Side-chain mutations in a nanobody modelled against glutaredoxin

The site on glutaredoxin posed a problem of mixed chemistry. Across a helix and the neighbouring loop and strand, acidic and polar side chains needed partners in exchange for the water they would lose, while small nonpolar patches between them called for a close fit.

Target sequence: MPPESILPELTFYSRPGCHLCEQAQAHLLALDYRFTEVDITGDAELERLYGHDIPVLAAGNRVLIKGVFGKGRLSTLKLLLVREARERQSG

Starting nanobody sequence: EVQLVESGGGVVQPGGSLRLSCVASRITVGDRGMAWYRQTPGNQRDWLATILSDGSTYYADSVKGRFTVSRDNAKNTVYLQMNSLRPEDTALYYCRDLFHFYWGQGTLVTVSS

Structure prediction before any mutation:
């Protein structure tokens, strides 16, 4: 697994009562993702940006995955993030 | 308003077993995902196990095969069965409601001879 300090800060946007969101969180945790959880309810800008797409995993403004967080897609995404981070560190 | 009360912690020898309980009030555990975490001093909480509303279960690699999460909807209670306990399992154990950022008060597990 990659060193924790080299990966970008990830934000998981979710909403209470969302079954896709709870499944997505379980998959992220099972694949050892680190992220900050944000409930978009009550934030008009976040609802406008992400409300139709929930759940959303992002690094800053970059949306990485939305909707259904399949384990295969998440595994591939994690390898990509690790590779990108190592390429930045190799310089 | 929402309360999660963990119990069942204690002192146990390595290789032993404990069953933790999390009794909820003002929410229904069967309607949402519930999870167990643990924390040692000076560290962030580590995720251990999740049980989703549909009954699906997920485990951290460090506890897979040793810990089992389950629930009893009639008692509004979530359980963590912990087997083959090791000294590194010593921690304060918390349950959590995944629909909200509510935590229980925790129950202490000490694995020591």
């Amino acid at each position: 697994m990659p060193p924790e300090s080299i990966l970008p800060e990830l934000t998981f946007y979710s909403r209470p009562g969302c079954h896709l969101c709870e499944q997505a969180q379980a998959h992220l945790l099972a694949l050892d993702y680190r992220f900050t959880e944000v409930d978009i309810t009550g934030d008009a800008e976040l609802e406008r940006l992400y409300g139709h797409d929930i759940p959303v995993l992002a690094a800053g403004n970059r949306v990485l995955i939305k909707g259904v967080f399949g384990k295969g897609r998440l595994s591939t995404l994690k390898l990509l993030l690790v590779r990108e981070a190592r390429e930045r560190q190799s310089g | 308003e929402v309360q999660l009360v963990e119990s069942g912690g204690g002192v146990v020898q390595p290789g032993g077993s404990l069953r933790l309980s999390c009794v909820a009030s003002r929410i229904t555990v069967g309607d949402r995902g519930m999870a167990w975490y643990r924390q040692t001093p000076g560290n962030q909480r580590d995720w251990l196990a999740t049980i989703l509303s549909d009954g699906s279960t997920y485990y951290a690699d460090s506890v897979k095969g040793r810990f089992t999460v389950s629930r009893d909807n009639a008692k509004n209670t979530v359980y963590l069965q912990m087997n083959s306990l090791r000294p590194e399992d010593t921690a304060l154990y918390y349950c959590r409601d995944l629909f909200h950022f509510y935590w229980g008060q925790g129950t202490l597990v000490t694995v020591s001879s």

All structures and binding effects here came from model predictions, and experiments might show otherwise. Residues were numbered sequentially along each chain, without an antibody numbering scheme.

At the start, binder G33 (CDR1), L52 and S53 (CDR2) gathered around target E22, with S53 hydrogen-bonded to both E22 and H19. Further along the target helix, binder Y58 met A26 and H27, and framework W47 covered L29 and A30. In CDR3, L98 lay against target Q25, while R96 and F101 met the strand residue E37. Each step mutated the reference, meaning the best design up to that point, and was compared with it.

Step 1. D31->E (CDR1) was combined with L52->Y (CDR2). D31 had grazed target H19, and L52 had rested against E22 and Q23. With these mutations, the binder's predicted hold loosened greatly. The variant could not be placed reliably on the target. A rigid tyrosine ring may have crowded the helix, but the effects of the two mutations could not be separated.

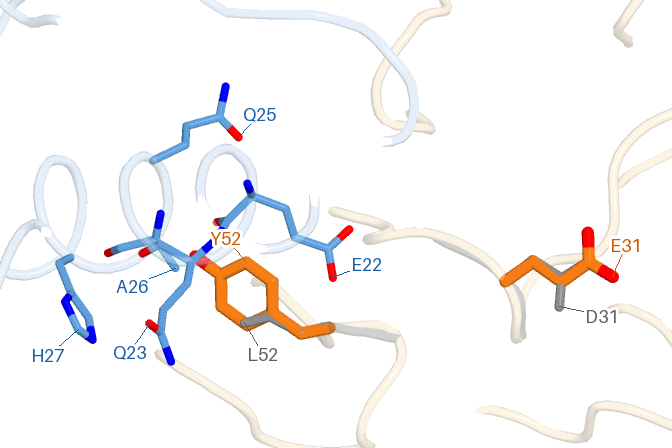
L52->Y and D31->E, overlaid on the earlier pose, with old side chains gray, new ones orange and target E22, Q23, Q25, A26 and H27 blue. In every panel, a dashed line is a polar contact in that particular model; the discussion ignores those that don't recur across predictions.

Step 2. G33->L (CDR1) was paired with F99->E (CDR3). The G33 backbone had hydrogen-bonded to target E22, and F99 had only brushed P16, G17, C18 and E22. Per the model, binding fell far below that of the reference, and no dependable pose emerged. A new carboxylate near target E22 could have been repelled, although the added bulk at position 33 might also have contributed.

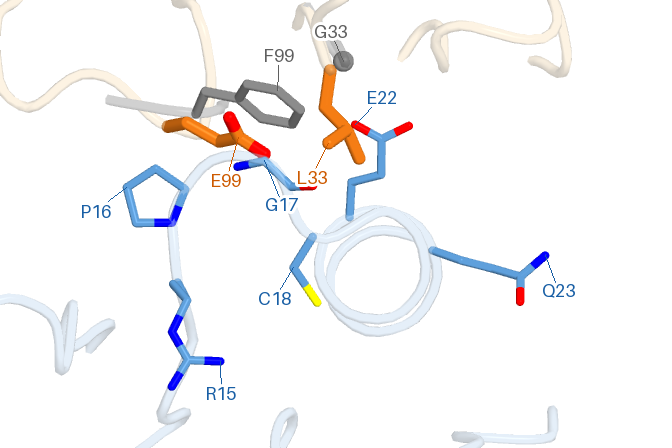
F99->E and G33->L, overlaid on the earlier pose, near target P16, G17, C18 and E22.

Step 3. G33->N alone added a polar side chain where the binder backbone had bonded to target E22. So mutated, the binder was expected to bind much less strongly. Its position on the target was uncertain. Asparagine may have been hard to accommodate without partners for its amide, at least with the surrounding loops as they then stood.

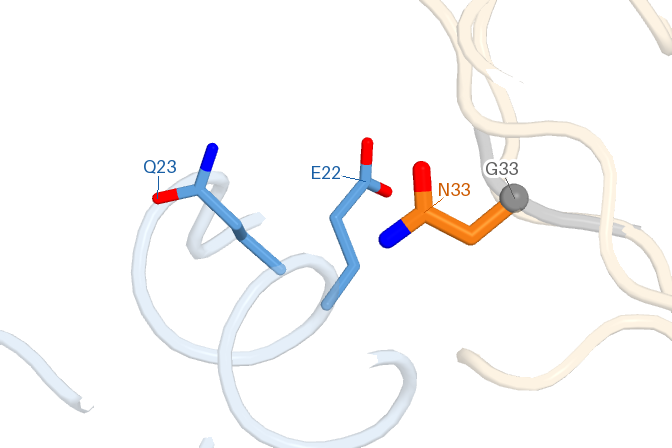
G33->N, overlaid on the earlier pose, beside target E22 and Q23.

Step 4. Y58->W replaced the CDR2 tyrosine that had lain over target A26 and H27 and hydrogen-bonded to H27. According to the prediction, this variant bound worse than the reference. Tryptophan kept the packing and reached target K71, but the hydrogen bond disappeared. The extra surface apparently did not make up for it.

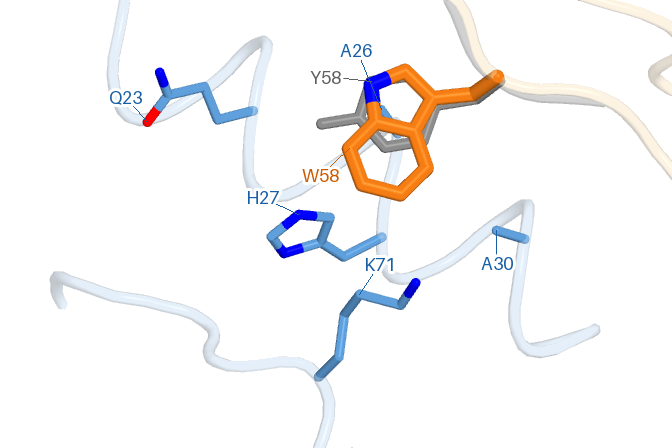
Y58->W with target A26, H27, A30 and K71.

Step 5. Y58->H put a smaller, polar ring in place of the same tyrosine, the partner of target A26 and H27. The mutation was predicted to reduce affinity. Histidine touched only A26. Although capable of hydrogen bonding, it was probably too short to reach target H27 as the tyrosine hydroxyl could.

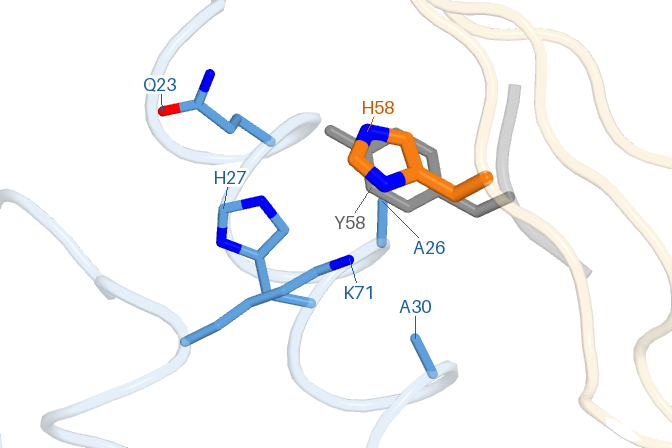
Y58->H with target A26, H27, A30 and K71.

Step 6. L52->H exchanged the leucine lying against target E22 and Q23 for a polar ring. The modelled hold on the target became far looser, and the binding arrangement was left in doubt. Leucine can nestle against the methylene groups of glutamate and glutamine, a fit that a flat imidazole may have been unable to copy.

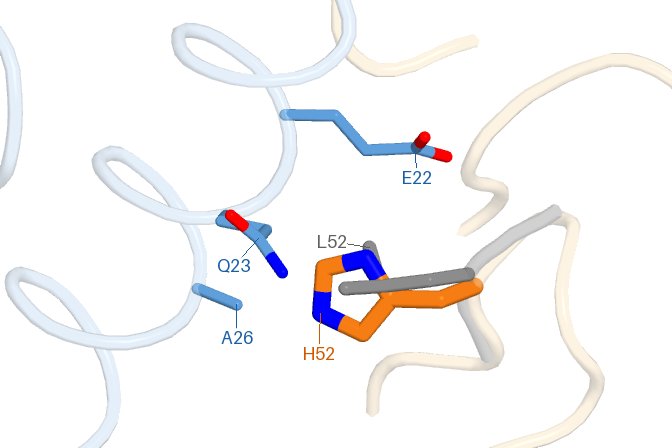
L52->H with target E22, Q23 and A26.

Step 7. L52->W and Y58->W enlarged two CDR2 residues, which had contacted target E22 and Q23, and A26 and H27, respectively. Computed binding dropped steeply, with no trustworthy placement of the binder. Y58->W alone had cost less in step 4, which suggested that the indole at position 52 added a penalty, perhaps through crowding.

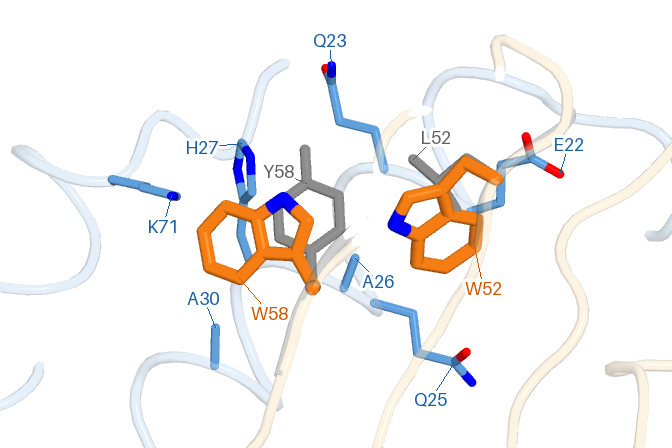
Y58->W and L52->W, overlaid on the earlier pose, along target E22, Q23, A26 and H27.

Step 8. Y58->R and F101->K replaced two aromatic residues with cations. Y58 had engaged target A26 and H27, and F101 (CDR3) had leaned on E37. This binder was expected to bind much less strongly than the reference. The model found no convincing complex, even though lysine could in principle pair with E37. Flexible chains may have been poor substitutes for the rings, but neither mutation was tested alone.

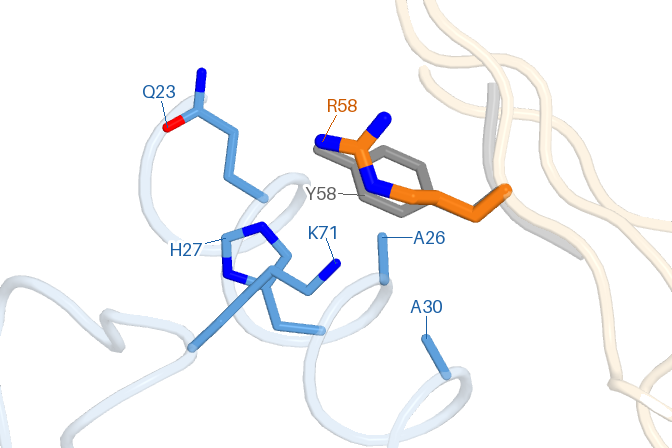
Y58->R with target A26, H27, A30 and K71.

Step 9. L98->G and F99->V shrank adjacent CDR3 residues. L98 had pressed against target Q25, while F99 had skimmed P16, G17, C18 and E22. According to the prediction, the variant bound better, and it became the reference with both mutations carried forward. G98 kept only a faint contact with Q25, but V99 settled against E22 and binder H100 now met target P16. Less bulk may have let the loop seat more closely, though neither mutation could be credited separately.

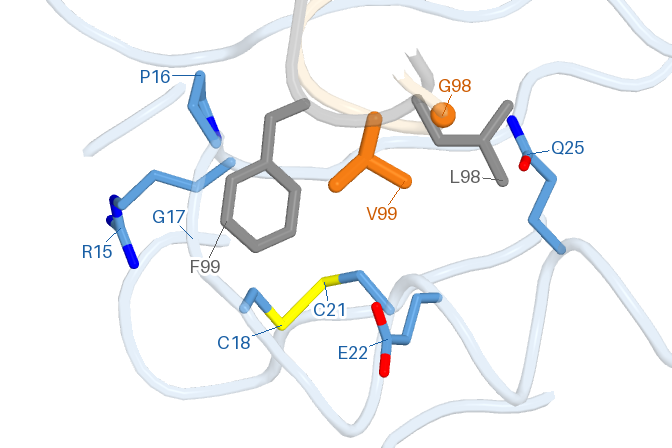
F99->V and L98->G with target P16, G17, C18, C21, E22 and Q25.

Step 10. D31->S was combined with Y58->L. D31 had made marginal contact with target H19, and Y58 in this reference touched A26, H27 and K71, retaining its hydrogen bond to H27. The pair was predicted to reduce affinity. S31 remained at the edge of H19, whereas L58 contacted only A26, making position 58 the likelier source of the loss.

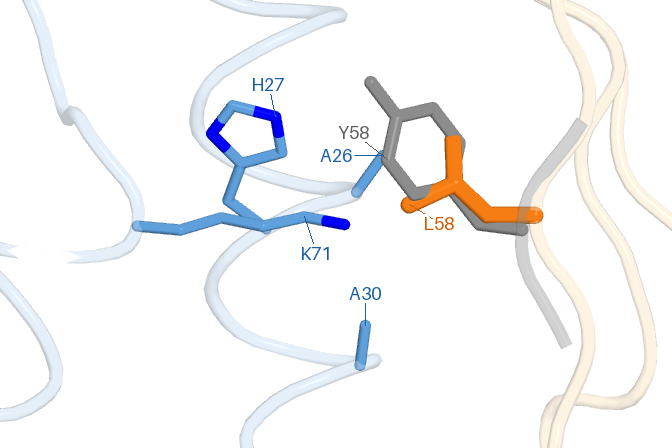
Y58->L with target A26, H27, A30 and K71.

Step 11. Y58->L was made alone, replacing the ring that had spanned target A26, H27 and K71. The predicted hold loosened. Leucine again reached only A26, and a new contact between binder T50 and A26 did not compensate. This mutation was thus sufficient for a loss, plausibly because it gave up both the packing and the hydrogen bond at H27.

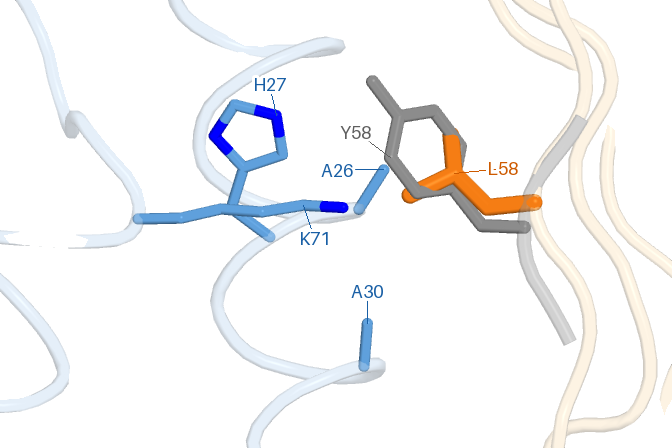
Y58->L as a single mutation, with target A26, H27, A30 and K71.

Step 12. R32->F (CDR1) and R96->H (CDR3) replaced two arginines. R32 had scarcely reached target E22, whereas R96 had formed a salt bridge with E37. Per the model, binding moved sharply downward, and the pose was unreliable. Histidine, shorter and mostly neutral, was unlikely to sustain the salt bridge, but a contribution from R32->F could not be excluded.

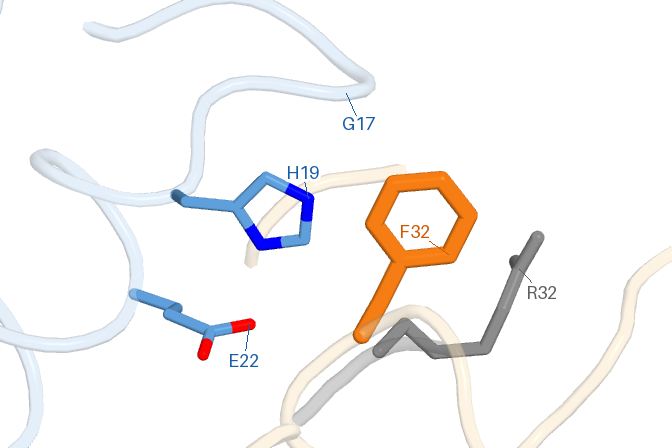
R32->F with target G17, H19 and E22.

Step 13. H100->R altered the CDR3 residue that had rested on target P16 and hydrogen-bonded to the G17 backbone. The mutated binder was expected to bind less strongly. Arginine still touched P16, as V99 now did too, but the bond to G17 was absent. A long, charged side chain may have been awkward to house against this target loop.

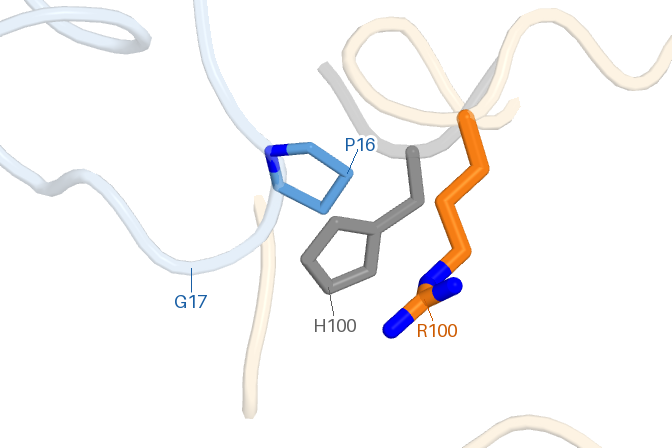
H100->R with target P16 and G17.

Step 14. L52->R placed a cation where leucine had lain against target E22 and Q23. According to the prediction, the variant bound far worse than the reference. No credible pose was obtained, despite the possibility of an ion pair with E22. Together with the histidine, tyrosine and tryptophan variants, this suggested that position 52 depended on a compact aliphatic shape.

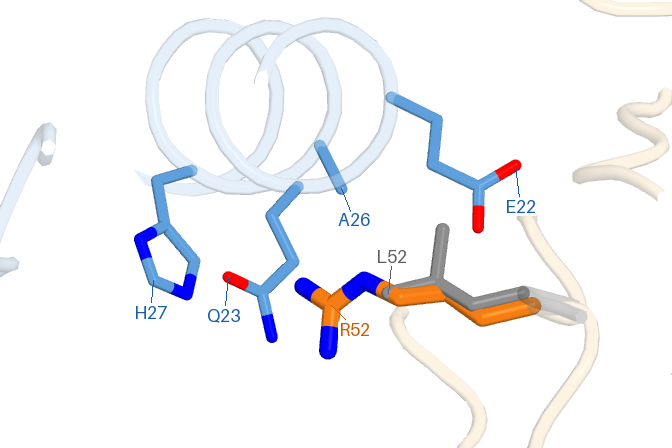
L52->R, overlaid on the earlier pose, with target E22, Q23, A26 and H27.

Step 15. R96->L alone substituted a nonpolar residue for the salt-bridge partner of target E37. It was predicted to reduce affinity greatly, and the binder could no longer be positioned with confidence. This result isolated the importance of R96. Leucine could not balance the carboxylate, and the ion pair had probably anchored CDR3 to the strand.

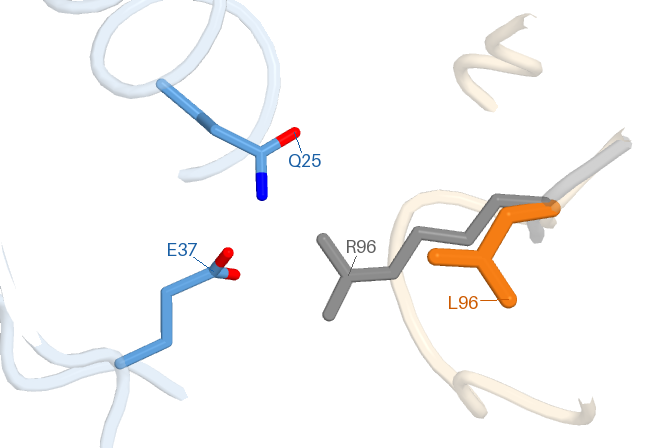
R96->L, overlaid on the earlier pose, with target Q25 and E37.

Step 16. G33->L, now alone, replaced the glycine whose backbone had bonded to target E22. The predicted hold was about unchanged, and the reference was retained. L33 traded the hydrogen bond for packing against E22 and Q25, and V99 gained target P16. Meanwhile, binder Y58, H100 and F101 lost contact with target K71, P16 and D39, respectively, so gains and losses apparently cancelled. Position 33 could therefore accept a side chain. The contrast with step 2 might have reflected the absence of F99->E or the slimmer CDR3.

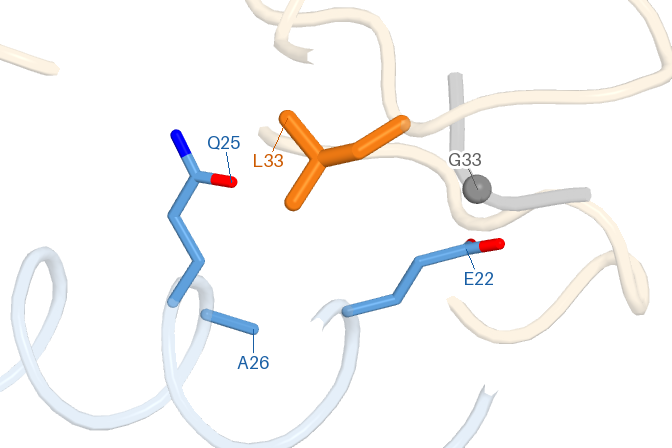
G33->L with target E22, Q25 and A26.

Step 17. H100->G removed the side chain of the residue that had engaged target P16 and the G17 backbone. Per the model, binding moved upward, and this variant became the reference. G100 only grazed P16 and made no bond to G17, so its own contacts did not explain the gain. In this design, however, the G98 backbone hydrogen-bonded to target Q25, and V99 lay against C21, E22 and Q25. Both arginine and glycine had given up the G17 bond, but perhaps only glycine freed the loop to settle against the helix.

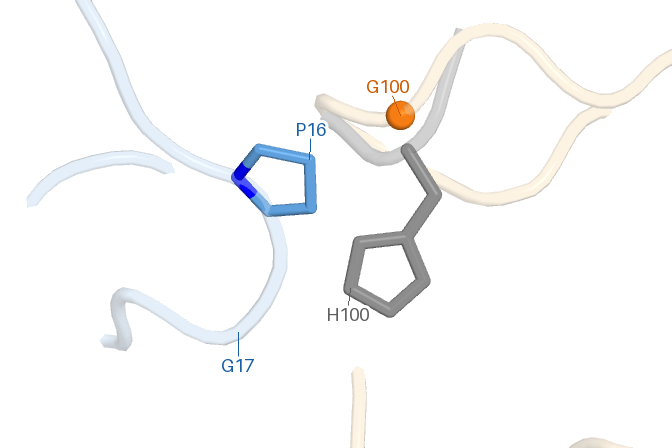
H100->G with target P16 and G17.

Step 18. Y58->W was made in the new reference, where tyrosine covered target A26 and H27 and hydrogen-bonded to H27. The binder was expected to bind less strongly. Tryptophan spread across A26, H27, A30 and K71 but lacked the hydrogen bond. As in step 4, broader contact seemed to be worth less than a well-placed polar interaction.

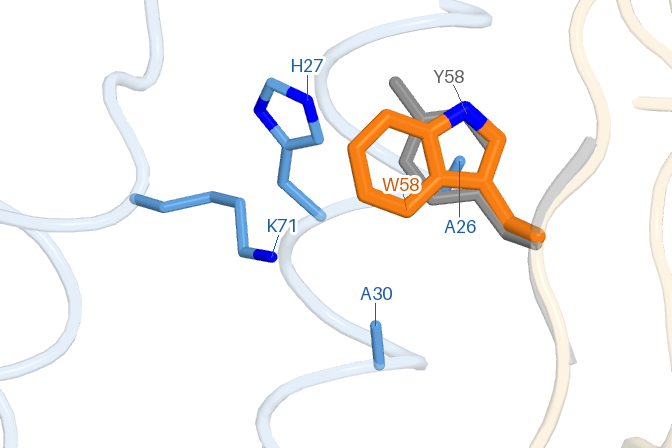
Y58->W with target A26, H27, A30 and K71.

The best design overall was that of step 17, carrying L98->G, F99->V and H100->G. It was predicted to bind far better than the starting nanobody, although confidence in its modelled interface was only moderate.

Final nanobody sequence: EVQLVESGGGVVQPGGSLRLSCVASRITVGDRGMAWYRQTPGNQRDWLATILSDGSTYYADSVKGRFTVSRDNAKNTVYLQMNSLRPEDTALYYCRDGVGFYWGQGTLVTVSS

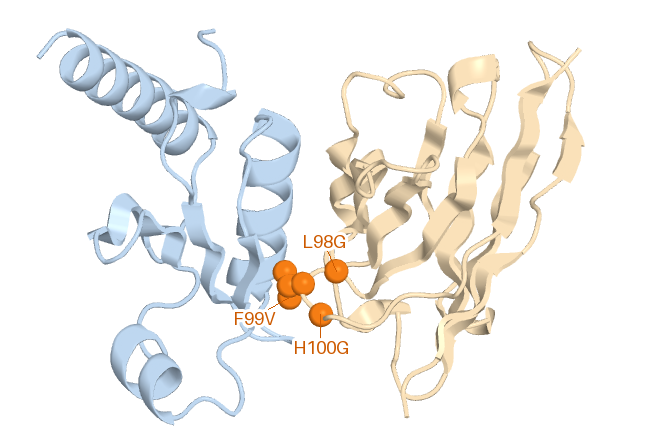
The final complex, with the target pale blue, the binder pale orange and the side chains that differ from the start as orange spheres.

Against this target, the predictions favored a binder with arginine at position 96 to pair with target E37, a compact leucine at 52 against E22 and Q23, and tyrosine at 58 to cover A26 and hydrogen-bond to H27. They also favored small residues at 98 to 100, with glycine-valine-glycine lying against target C21, E22 and Q25. Binder S53 supplied hydrogen bonds to H19 and E22, W47 covered L29 and A30, and F101 lay against E37 and D39, although none of these three was tested individually. Glycine at 33 offered a backbone bond to E22, and leucine was tolerated there in the one background where it was tried alone. The changes to avoid, by the same predictions, were rings or a cation at 52, loss of the charge at 96, substitutes at 58 that gave up the H27 bond, arginine at 100 and, at least with the original CDR3, asparagine at 33.